The site on this PD(D/E)XK endonuclease domain-containing protein from Salibacterium poses a problem of mixed chemistry. Its strands and loops present arginines and acidic groups alongside hydrophobic side chains and exposed backbone, so a partner must reconcile charge, shape and hydrogen bonding on one surface. The partner here is a helical minibinder of 92 residues. All structures and effects on binding are computed estimates, untested by experiment.

Target sequence: MAHKTAITGEVSELTVDRILLANGWQVSKPVVAEAYDRVVIDPANERRLKAQIKTMRVREDRDGALVIPATKGNGSPYTAEDCDLMIGVLGETIYVTETRGILEYWSDETTASQRWVSMEMPRPAGEMLVH

Starting binder: MDEEMRRLVEFLERSYEKNRNSALEALLERAKRAEDLDDFIRELREEAERMKASGADREDIDGWEELMSVLSMAERIKKEGLSADELIEFYR

Predicted structure:
């Protein structure tokens, strides 16, 4: 139980690290436990942001809605005092939203990339057929 | 207030103890006035459907998320029979 959950969480954190780095973000991990998992720097604006990483859930009973859980171990929500960003991981896609002090972040399946900032591993520079 | 409704209110109060002025405060106050968890769930489901039908779920994104968050927890209590402590553990 805790074994499986810890592995899933670690895989999600590594997935975020990989995708952010490949997209030009800087990623740092605190030496001691904090309310955030990473400090990240957005290459577009160089803002230094604290990020909490969560494995997303898919609510099949709600038309496949995507959920970023944002509950701390004591049952309270992550707040802006804890972290600036919530980052959800779903397979090979990550979704980034600002922390707003709620227990869950919801989007429908079709608009998540419009509602949240989404990232995947970047495609290689265009493959051109030069003959 | 029925027992299941009391469990939801207890969970929300404990979850937002440090953040009493959060965007969810209005929903917590509504929950405190509710008598029956089934009725409360029905009310929230109908509100969520109205928001979706009007496009308000996209225009008031924060409000929709807050509603769905509370509805999700209410439904879990109803479906699983969880206490506030058990619900906190479920969402850890």
């Amino acid at each position: 139980m805790a074994h499986k959950t810890a592995i899933t969480g670690e895989v999600s954190e590594l997935t975020v690290d990989r995708i952010l780095l490949a997209n030009g973000w800087q990623v740092s991990k605190p030496v001691v436990a904090e309310a955030y998992d990473r400090v990240v720097i957005d290459p577009a604006n160089e803002r230094r942001l604290k990020a909490q990483i969560k494995t997303m859930r898919v609510r099949e009973d709600r038309d496949g809605a995507l959920v970023i859980p944002a509950t701390k171990g004591n049952g309270s929500p992550y707040t802006a005092e804890d972290c600036d960003l919530m980052i959800g991981v779903l397979g090979e896609t990550i979704y980034v939203t600002e922390t707003r002090g709620i227990l869950e972040y919801w989007s429908d399946e079709t608009t998540a990339s419009q509602r949240w900032v989404s990232m995947e591993m970047p495609r290689p520079a265009g493959e051109m057929l030069v003959h | 207030m029925d027992e299941e409704m009391r469990r939801l209110v207890e969970f929300l109060e404990r979850s937002y103890e440090k953040n009493r002025n959060s965007a969810l405060e209005a929903l917590l106050e509504r929950a405190k006035r509710a008598e029956d968890l089934d009725d409360f769930i029905r009310e929230l489901r109908e509100e969520a459907e109205r928001m979706k039908a009007s496009g308000a779920d996209r225009e008031d994104i924060d409000g929709w998320e807050e509603l769905m968050s509370v509805l999700s927890m209410a439904e879990r209590i109803k479906k699983e029979g969880l206490s506030a402590d058990e619900l906190i553990e479920f969402y850890r």

Each step edits the parent sequence, the best binder so far. Edited residues belong to the binder, and their partners are identified as the target's.

Step 1 combines p.Asp62Glu and p.Ser72Arg in helix 4. Asp62 forms a salt bridge with target Arg100, while Ser72 hydrogen-bonds to target Arg59 and Glu104. Introducing the pair decreases predicted affinity, and the parent stays. The variant has no reliable pose. A bulky cation beside target Arg59 may be unwelcome, but the edits cannot be separated.

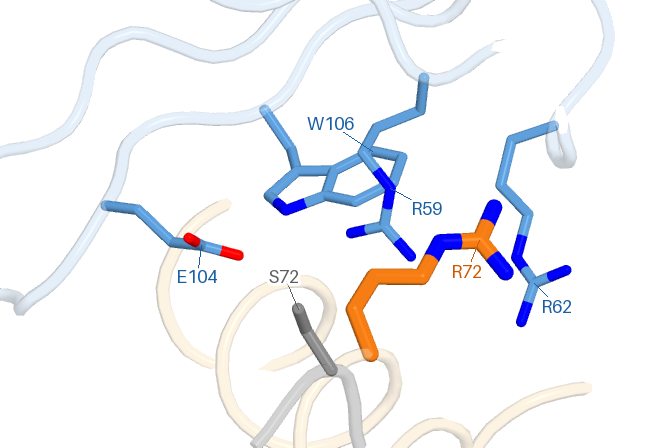
The p.Ser72Arg edit near target Arg59, Arg62, Glu104 and Trp106, with the old side chain gray, the new one orange and target residues blue. Each close-up shows one of several predicted models, with close polar atoms joined by dashes; the text counts only contacts that most of the models share.

Step 2, p.Tyr16Trp, changes a helix 1 ring that rests against target Pro77 and Leu103. In this variant, the modelled bond with the target is weaker than in the parent, which is retained. Its placement is uncertain, though the larger indole may simply exceed the available space.

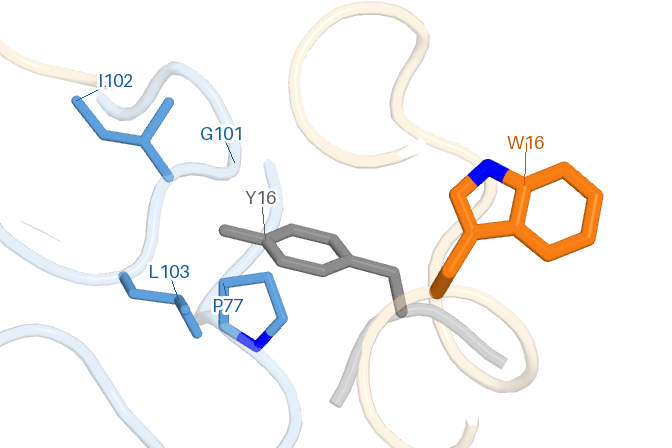
The p.Tyr16Trp edit with target Pro77, Gly101, Ile102 and Leu103.

Step 3 makes p.Ile61Asp and p.Met73Lys in helix 4. Ile61 lies against target Arg115, and Met73 against target Leu103 and Glu104. Predicted affinity is sharply down, and both edits are discarded. No dependable complex emerges. Each edit puts a charge where a nonpolar side chain packed, so the cost of shedding water is a plausible explanation.

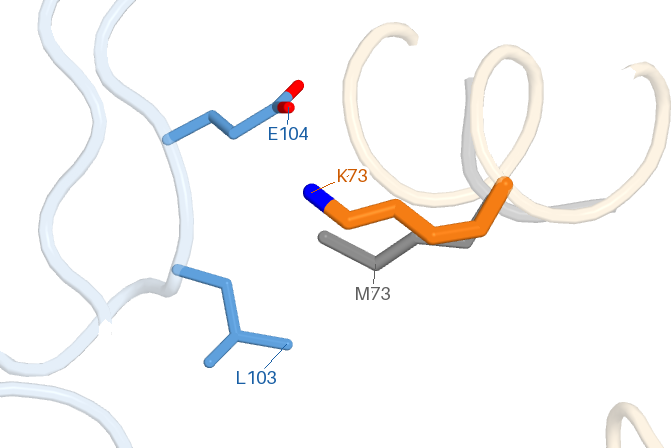
The p.Met73Lys edit beside target Leu103 and Glu104, with the variant laid onto the parent's pose.

Step 4, p.Arg45Glu, reverses a helix 3 charge that sits close to target Arg62. Introducing it increases predicted affinity, and the variant becomes the parent sequence. Glu45 packs against that arginine and forms a salt bridge with it, although binder Ser72 loses its hydrogen bond to target Arg59 and binder Tyr91 leaves target Arg57. Relief of repulsion between two cations likely contributes to the gain.

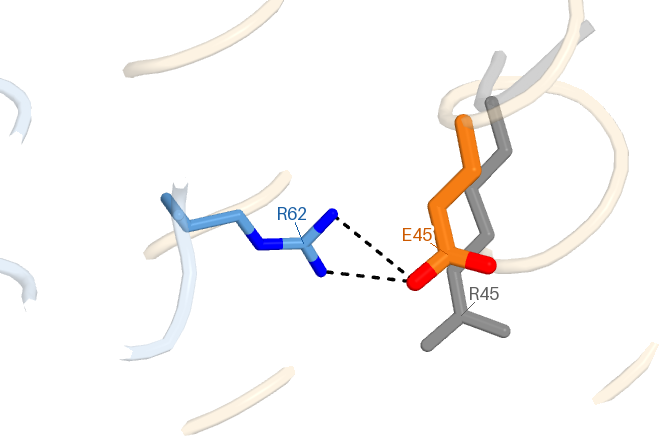
The p.Arg45Glu edit next to target Arg62.

Step 5 joins p.Ser15Asn to p.Glu45Arg. Ser15, in helix 1, hydrogen-bonds to the backbone of target Gly75, and Glu45 pairs with target Arg62. The variant's computed bond is much weaker than the parent's, and it is set aside. Asn15 only grazes target Gly75, Ser76 and Pro77, Arg45 again faces a like charge, and binder Asp62 loses its bridge to target Arg100. Both edits may contribute.

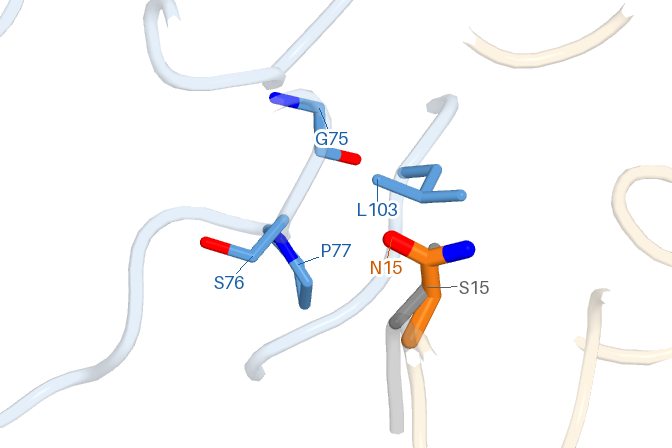
The p.Ser15Asn edit with target Gly75, Ser76, Pro77 and Leu103.

Step 6 tests p.Glu45Arg with p.Trp64Phe. Glu45 bridges to target Arg62, and Trp64, in helix 4, lies against target Trp106 and Ser107. Expected affinity falls steeply, so the parent stands. The model cannot place this variant with confidence. Renewed repulsion probably matters, leaving the cost of the smaller ring unknown.

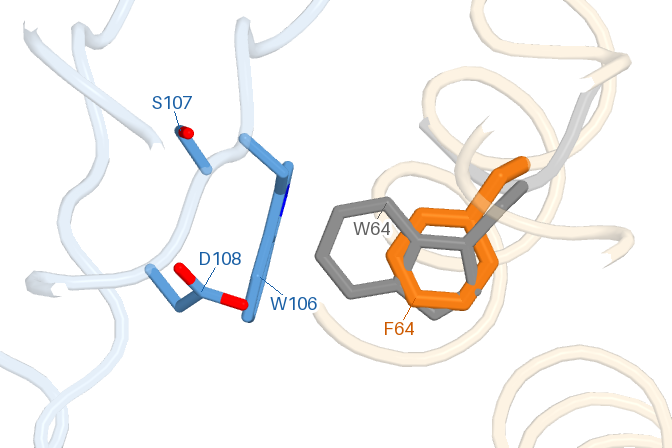
The p.Trp64Phe edit with target Trp106, Ser107 and Asp108.

Step 7, p.Ser15Leu, replaces the hydroxyl that bonds to the backbone of target Gly75. Introducing it lowers predicted affinity, and it is not kept. Leu15 reaches target Leu103 but cannot make the hydrogen bond, and binder Ser69 and Met73 lose contacts with target Glu104. Added hydrophobic contact apparently does not repay the loss of a small, well-placed polar group.

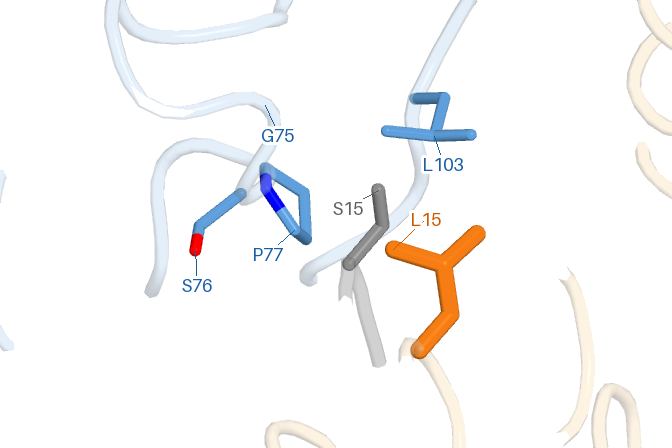
The p.Ser15Leu edit with target Gly75, Ser76, Pro77 and Leu103.

Step 8 makes p.Glu45Val and p.Leu71Asp around target Arg62, which Glu45 bridges and Leu71, in helix 4, only brushes. In this variant, the modelled bond is weaker than in the parent, which remains. Asp71 gains salt bridges to target Arg59 and Arg62, while Val45 scarcely reaches the latter. Binder Lys52 switches from target Asp63 to Asp108, and binder Met73 leaves target Glu104. New ion pairs evidently do not guarantee a better interface, though neither edit can be singled out.

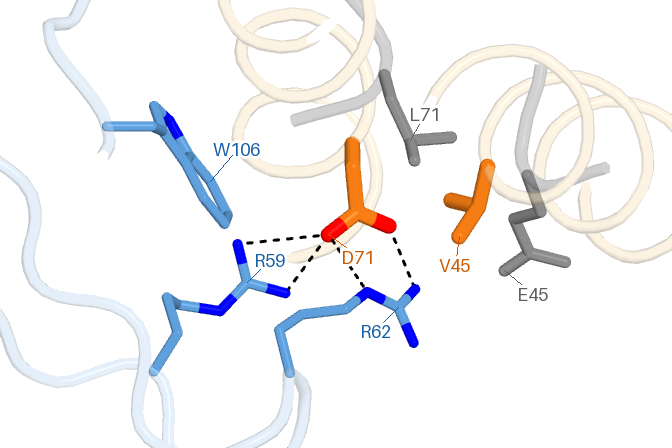
The p.Leu71Asp and p.Glu45Val edits with target Arg59, Arg62 and Trp106.

Step 9, p.Ser69Tyr, alters a helix 4 serine that hydrogen-bonds to the backbone of target Glu104. Predicted affinity is far down, and the edit is dropped. No trustworthy pose results. Serine bonds to backbone only at close approach, so a phenol ring here probably holds the helix away from the target strand.

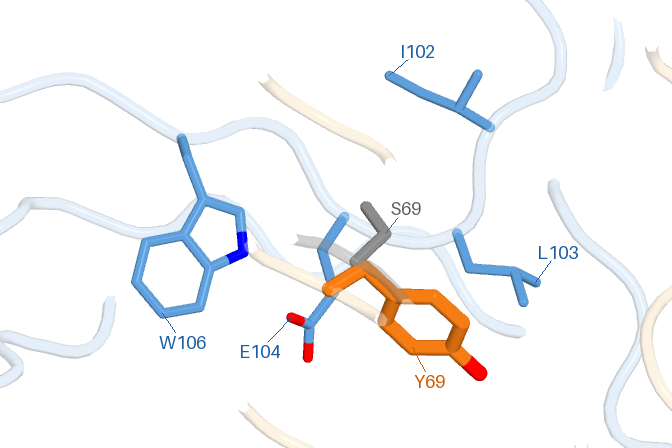
The p.Ser69Tyr edit with target Ile102, Leu103, Glu104 and Trp106.

Step 10, p.Phe11Tyr, adds a hydroxyl to a helix 1 ring in faint contact with target Gly75 and Leu103. Introducing it leaves predicted affinity essentially unchanged, and the parent is kept. Tyr11 skims the same residues and target Thr71, suggesting a peripheral position where the hydroxyl finds little to do.

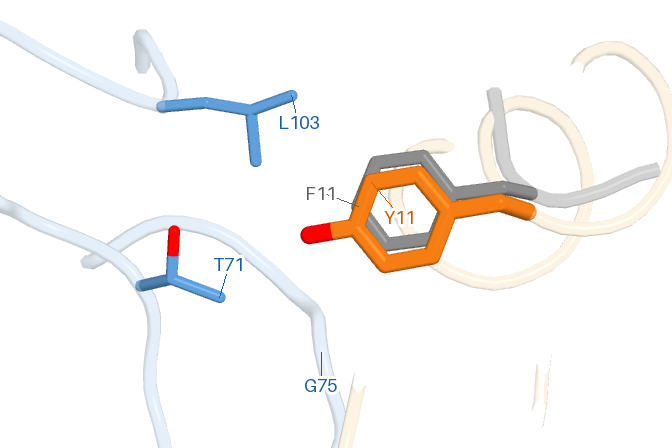
The p.Phe11Tyr edit with target Thr71, Gly75 and Leu103.

Step 11 combines p.Leu24Val and p.Glu45Ala. Leu24, in helix 2, lightly touches target Gly101 and Ile102, and Glu45 pairs with target Arg62. The variant's computed bond is about as strong as the parent's, so the parent continues. Val24 has no persistent contact, and Ala45 hardly meets the arginine. Since the salt bridge disappears without evident cost, avoiding a positive charge at position 45 may matter more than supplying a negative one.

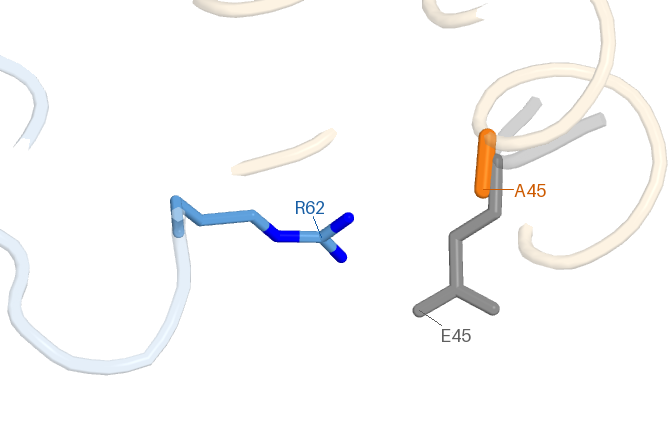
The p.Glu45Ala edit next to target Arg62.

Step 12, p.Glu45Asp, shortens the acid that packs and pairs with target Arg62. Expected affinity is roughly flat, and Glu45 stays. Asp45 keeps the salt bridge without the packing, and binder Ser72 regains its hydrogen bond to target Arg59. Either acid seems able to reach the flexible arginine.

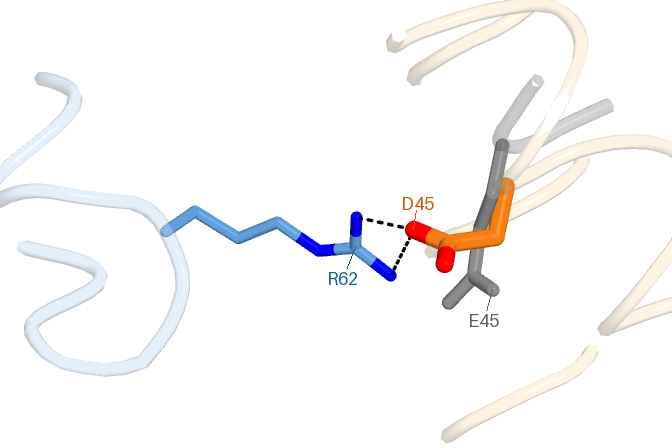
The p.Glu45Asp edit next to target Arg62.

Step 13 makes p.Tyr16Phe and p.Gly63Glu. Tyr16 rests on target Leu103 in this parent, while Gly63, in helix 4, has no lasting target contact. Introducing both leaves predicted affinity about the same, and neither is adopted. Neither new residue touches the target consistently. Position 16 thus appears to tolerate losing its hydroxyl better than gaining bulk.

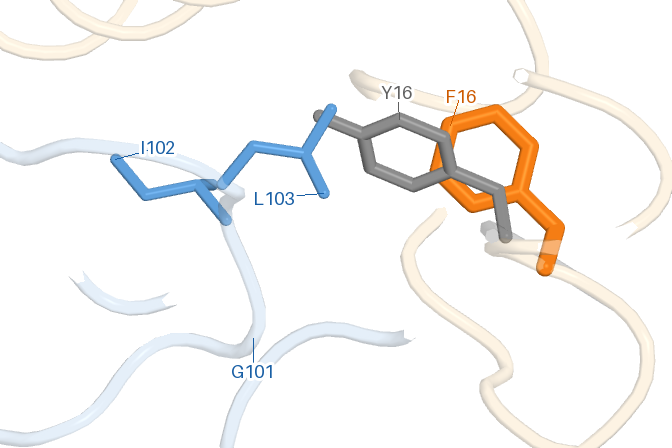
The p.Tyr16Phe edit with target Gly101, Ile102 and Leu103.

Step 14, p.Glu65Gln, neutralizes a well-connected residue of helix 4. Glu65 bridges to target Arg100 and Arg115, packs against target Ile102, Tyr105 and Trp106, and hydrogen-bonds to the backbone of that tryptophan. In the variant, the modelled bond is about as strong as in the parent, which is retained. Gln65 loses both bridges but preserves the packing and hydrogen bond. New bonds from binder Asn21 and Glu66 to the backbone of target Gly101 and Leu103 may compensate, or the charge may simply be dispensable.

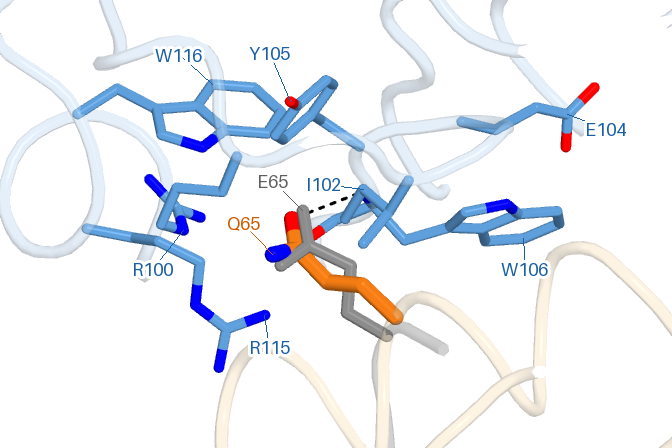
The p.Glu65Gln edit among target Arg100, Ile102, Tyr105, Trp106 and Arg115.

Step 15, p.Asn19Ile, changes a loop residue lying against target Thr79. Predicted affinity holds about level, and the parent stays. Ile19 keeps that contact and adds target Pro77, which binder Tyr16 also touches. The extra nonpolar contact may be too exposed to yield much.

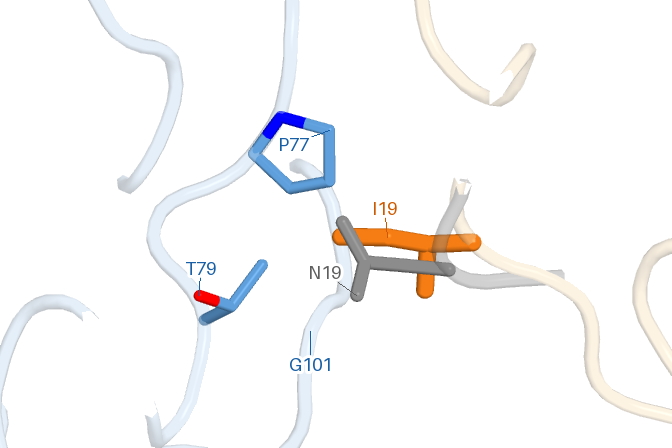
The p.Asn19Ile edit with target Pro77, Thr79 and Gly101.

Step 16 combines p.Glu65Asp and p.Leu71Ile. Glu65 links target Arg100 and Arg115 with the strand around target Trp106, whereas Leu71 just grazes target Arg62. Introducing them has no clear effect on predicted affinity, and they are not carried forward. Asp65 retains both bridges and the backbone hydrogen bond but no longer packs against target Trp106, and Ile71 remains marginal. The backbone bond, shared by all three residues tried at position 65, may be what counts.

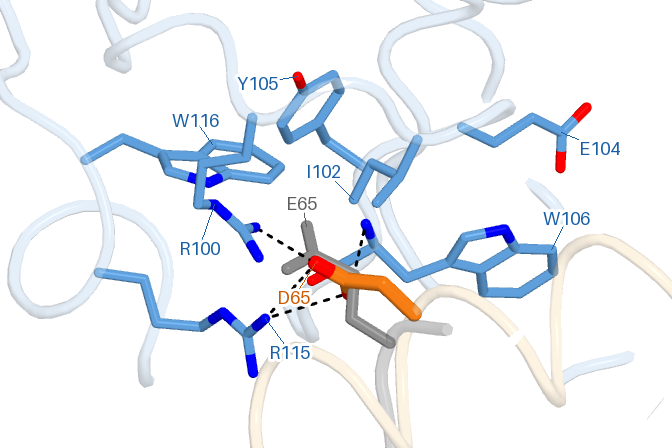
The p.Glu65Asp edit among target Arg100, Ile102, Tyr105, Trp106 and Arg115.

Step 17 makes p.Phe90Lys and p.Tyr91Phe in helix 5. Phe90 has no stable target contact, and Tyr91 lies against target Thr71. In this variant, the computed bond is much stronger than in the parent, and it becomes the new parent sequence. Lys90 also stays clear of the target, and Phe91 still meets target Thr71, so the contacts do not explain the gain. Easier burial of a ring without its hydroxyl, or a change in how the helix settles, is conceivable, but neither edit is tested alone.

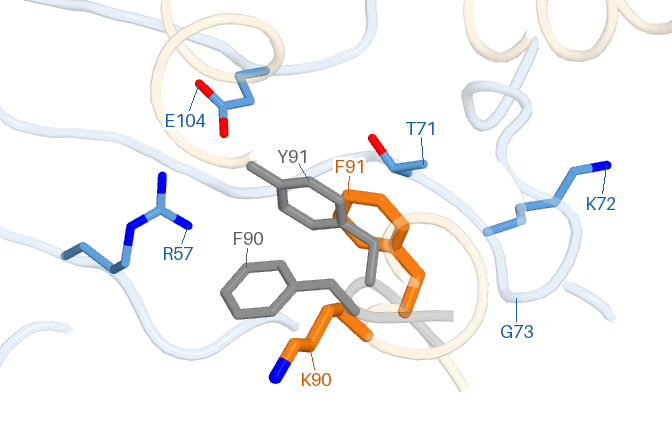
The p.Tyr91Phe and p.Phe90Lys edits with target Arg57, Thr71, Lys72, Gly73 and Glu104.

Step 18 pairs p.Ser15Val with p.Arg92Gln. Ser15 bonds to the backbone of target Gly75, and the terminal Arg92 rests on target Gly73. Predicted affinity is down, and the parent is kept. Val15 trades the hydrogen bond for packing against target Pro77 and Leu103, while Gln92 keeps its contact and adds a hydrogen bond to the backbone of target Gly73. The result with leucine at position 15 makes the missing serine the likelier cause, though not a proven one.

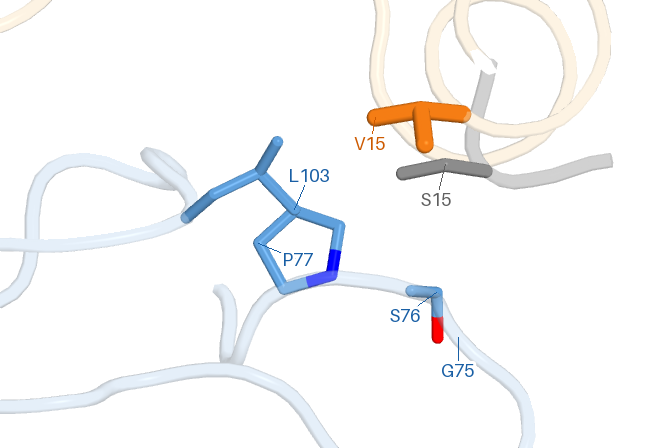
The p.Ser15Val edit with target Gly75, Ser76, Pro77 and Leu103.

The best design overall comes from step 17 and carries p.Arg45Glu, p.Phe90Lys and p.Tyr91Phe. Its interface is modelled with confidence, and it is predicted to bind far better than the starting binder.

Final binder: MDEEMRRLVEFLERSYEKNRNSALEALLERAKRAEDLDDFIRELEEEAERMKASGADREDIDGWEELMSVLSMAERIKKEGLSADELIEKFR

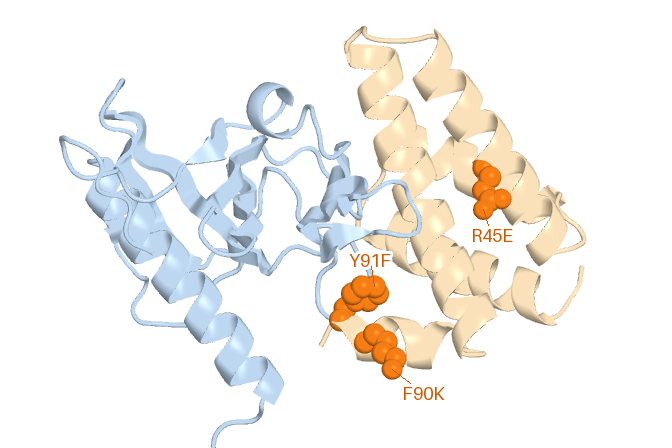
The final complex, with the target pale blue, the binder pale orange and side chains that differ from the start as orange spheres.

For this target, the predictions favor a binder whose helix 4 fits closely along the strand containing target Glu104 to Trp106. Binder Ile61, Trp64, Met68 and Met73 supply nonpolar packing, and position 65 needs a side chain that can hydrogen-bond to backbone, whether glutamate, aspartate or glutamine. Small serines at binder positions 15 and 69 suit the backbone of target Gly75 and Glu104. Binder Asp62 and Glu75 answer target arginines, and position 45 accepts an acid or, apparently, alanine. In helix 5, Lys90 and Phe91 are favored as a pair.

The predictions disfavor arginine at binder position 45, larger residues at 15 and 69, and tryptophan at 16. On the less certain evidence of paired edits, they also discourage arginine at 72 and charges at 61 and 73. Close fit and freedom from repulsion appear to matter more here than additional salt bridges.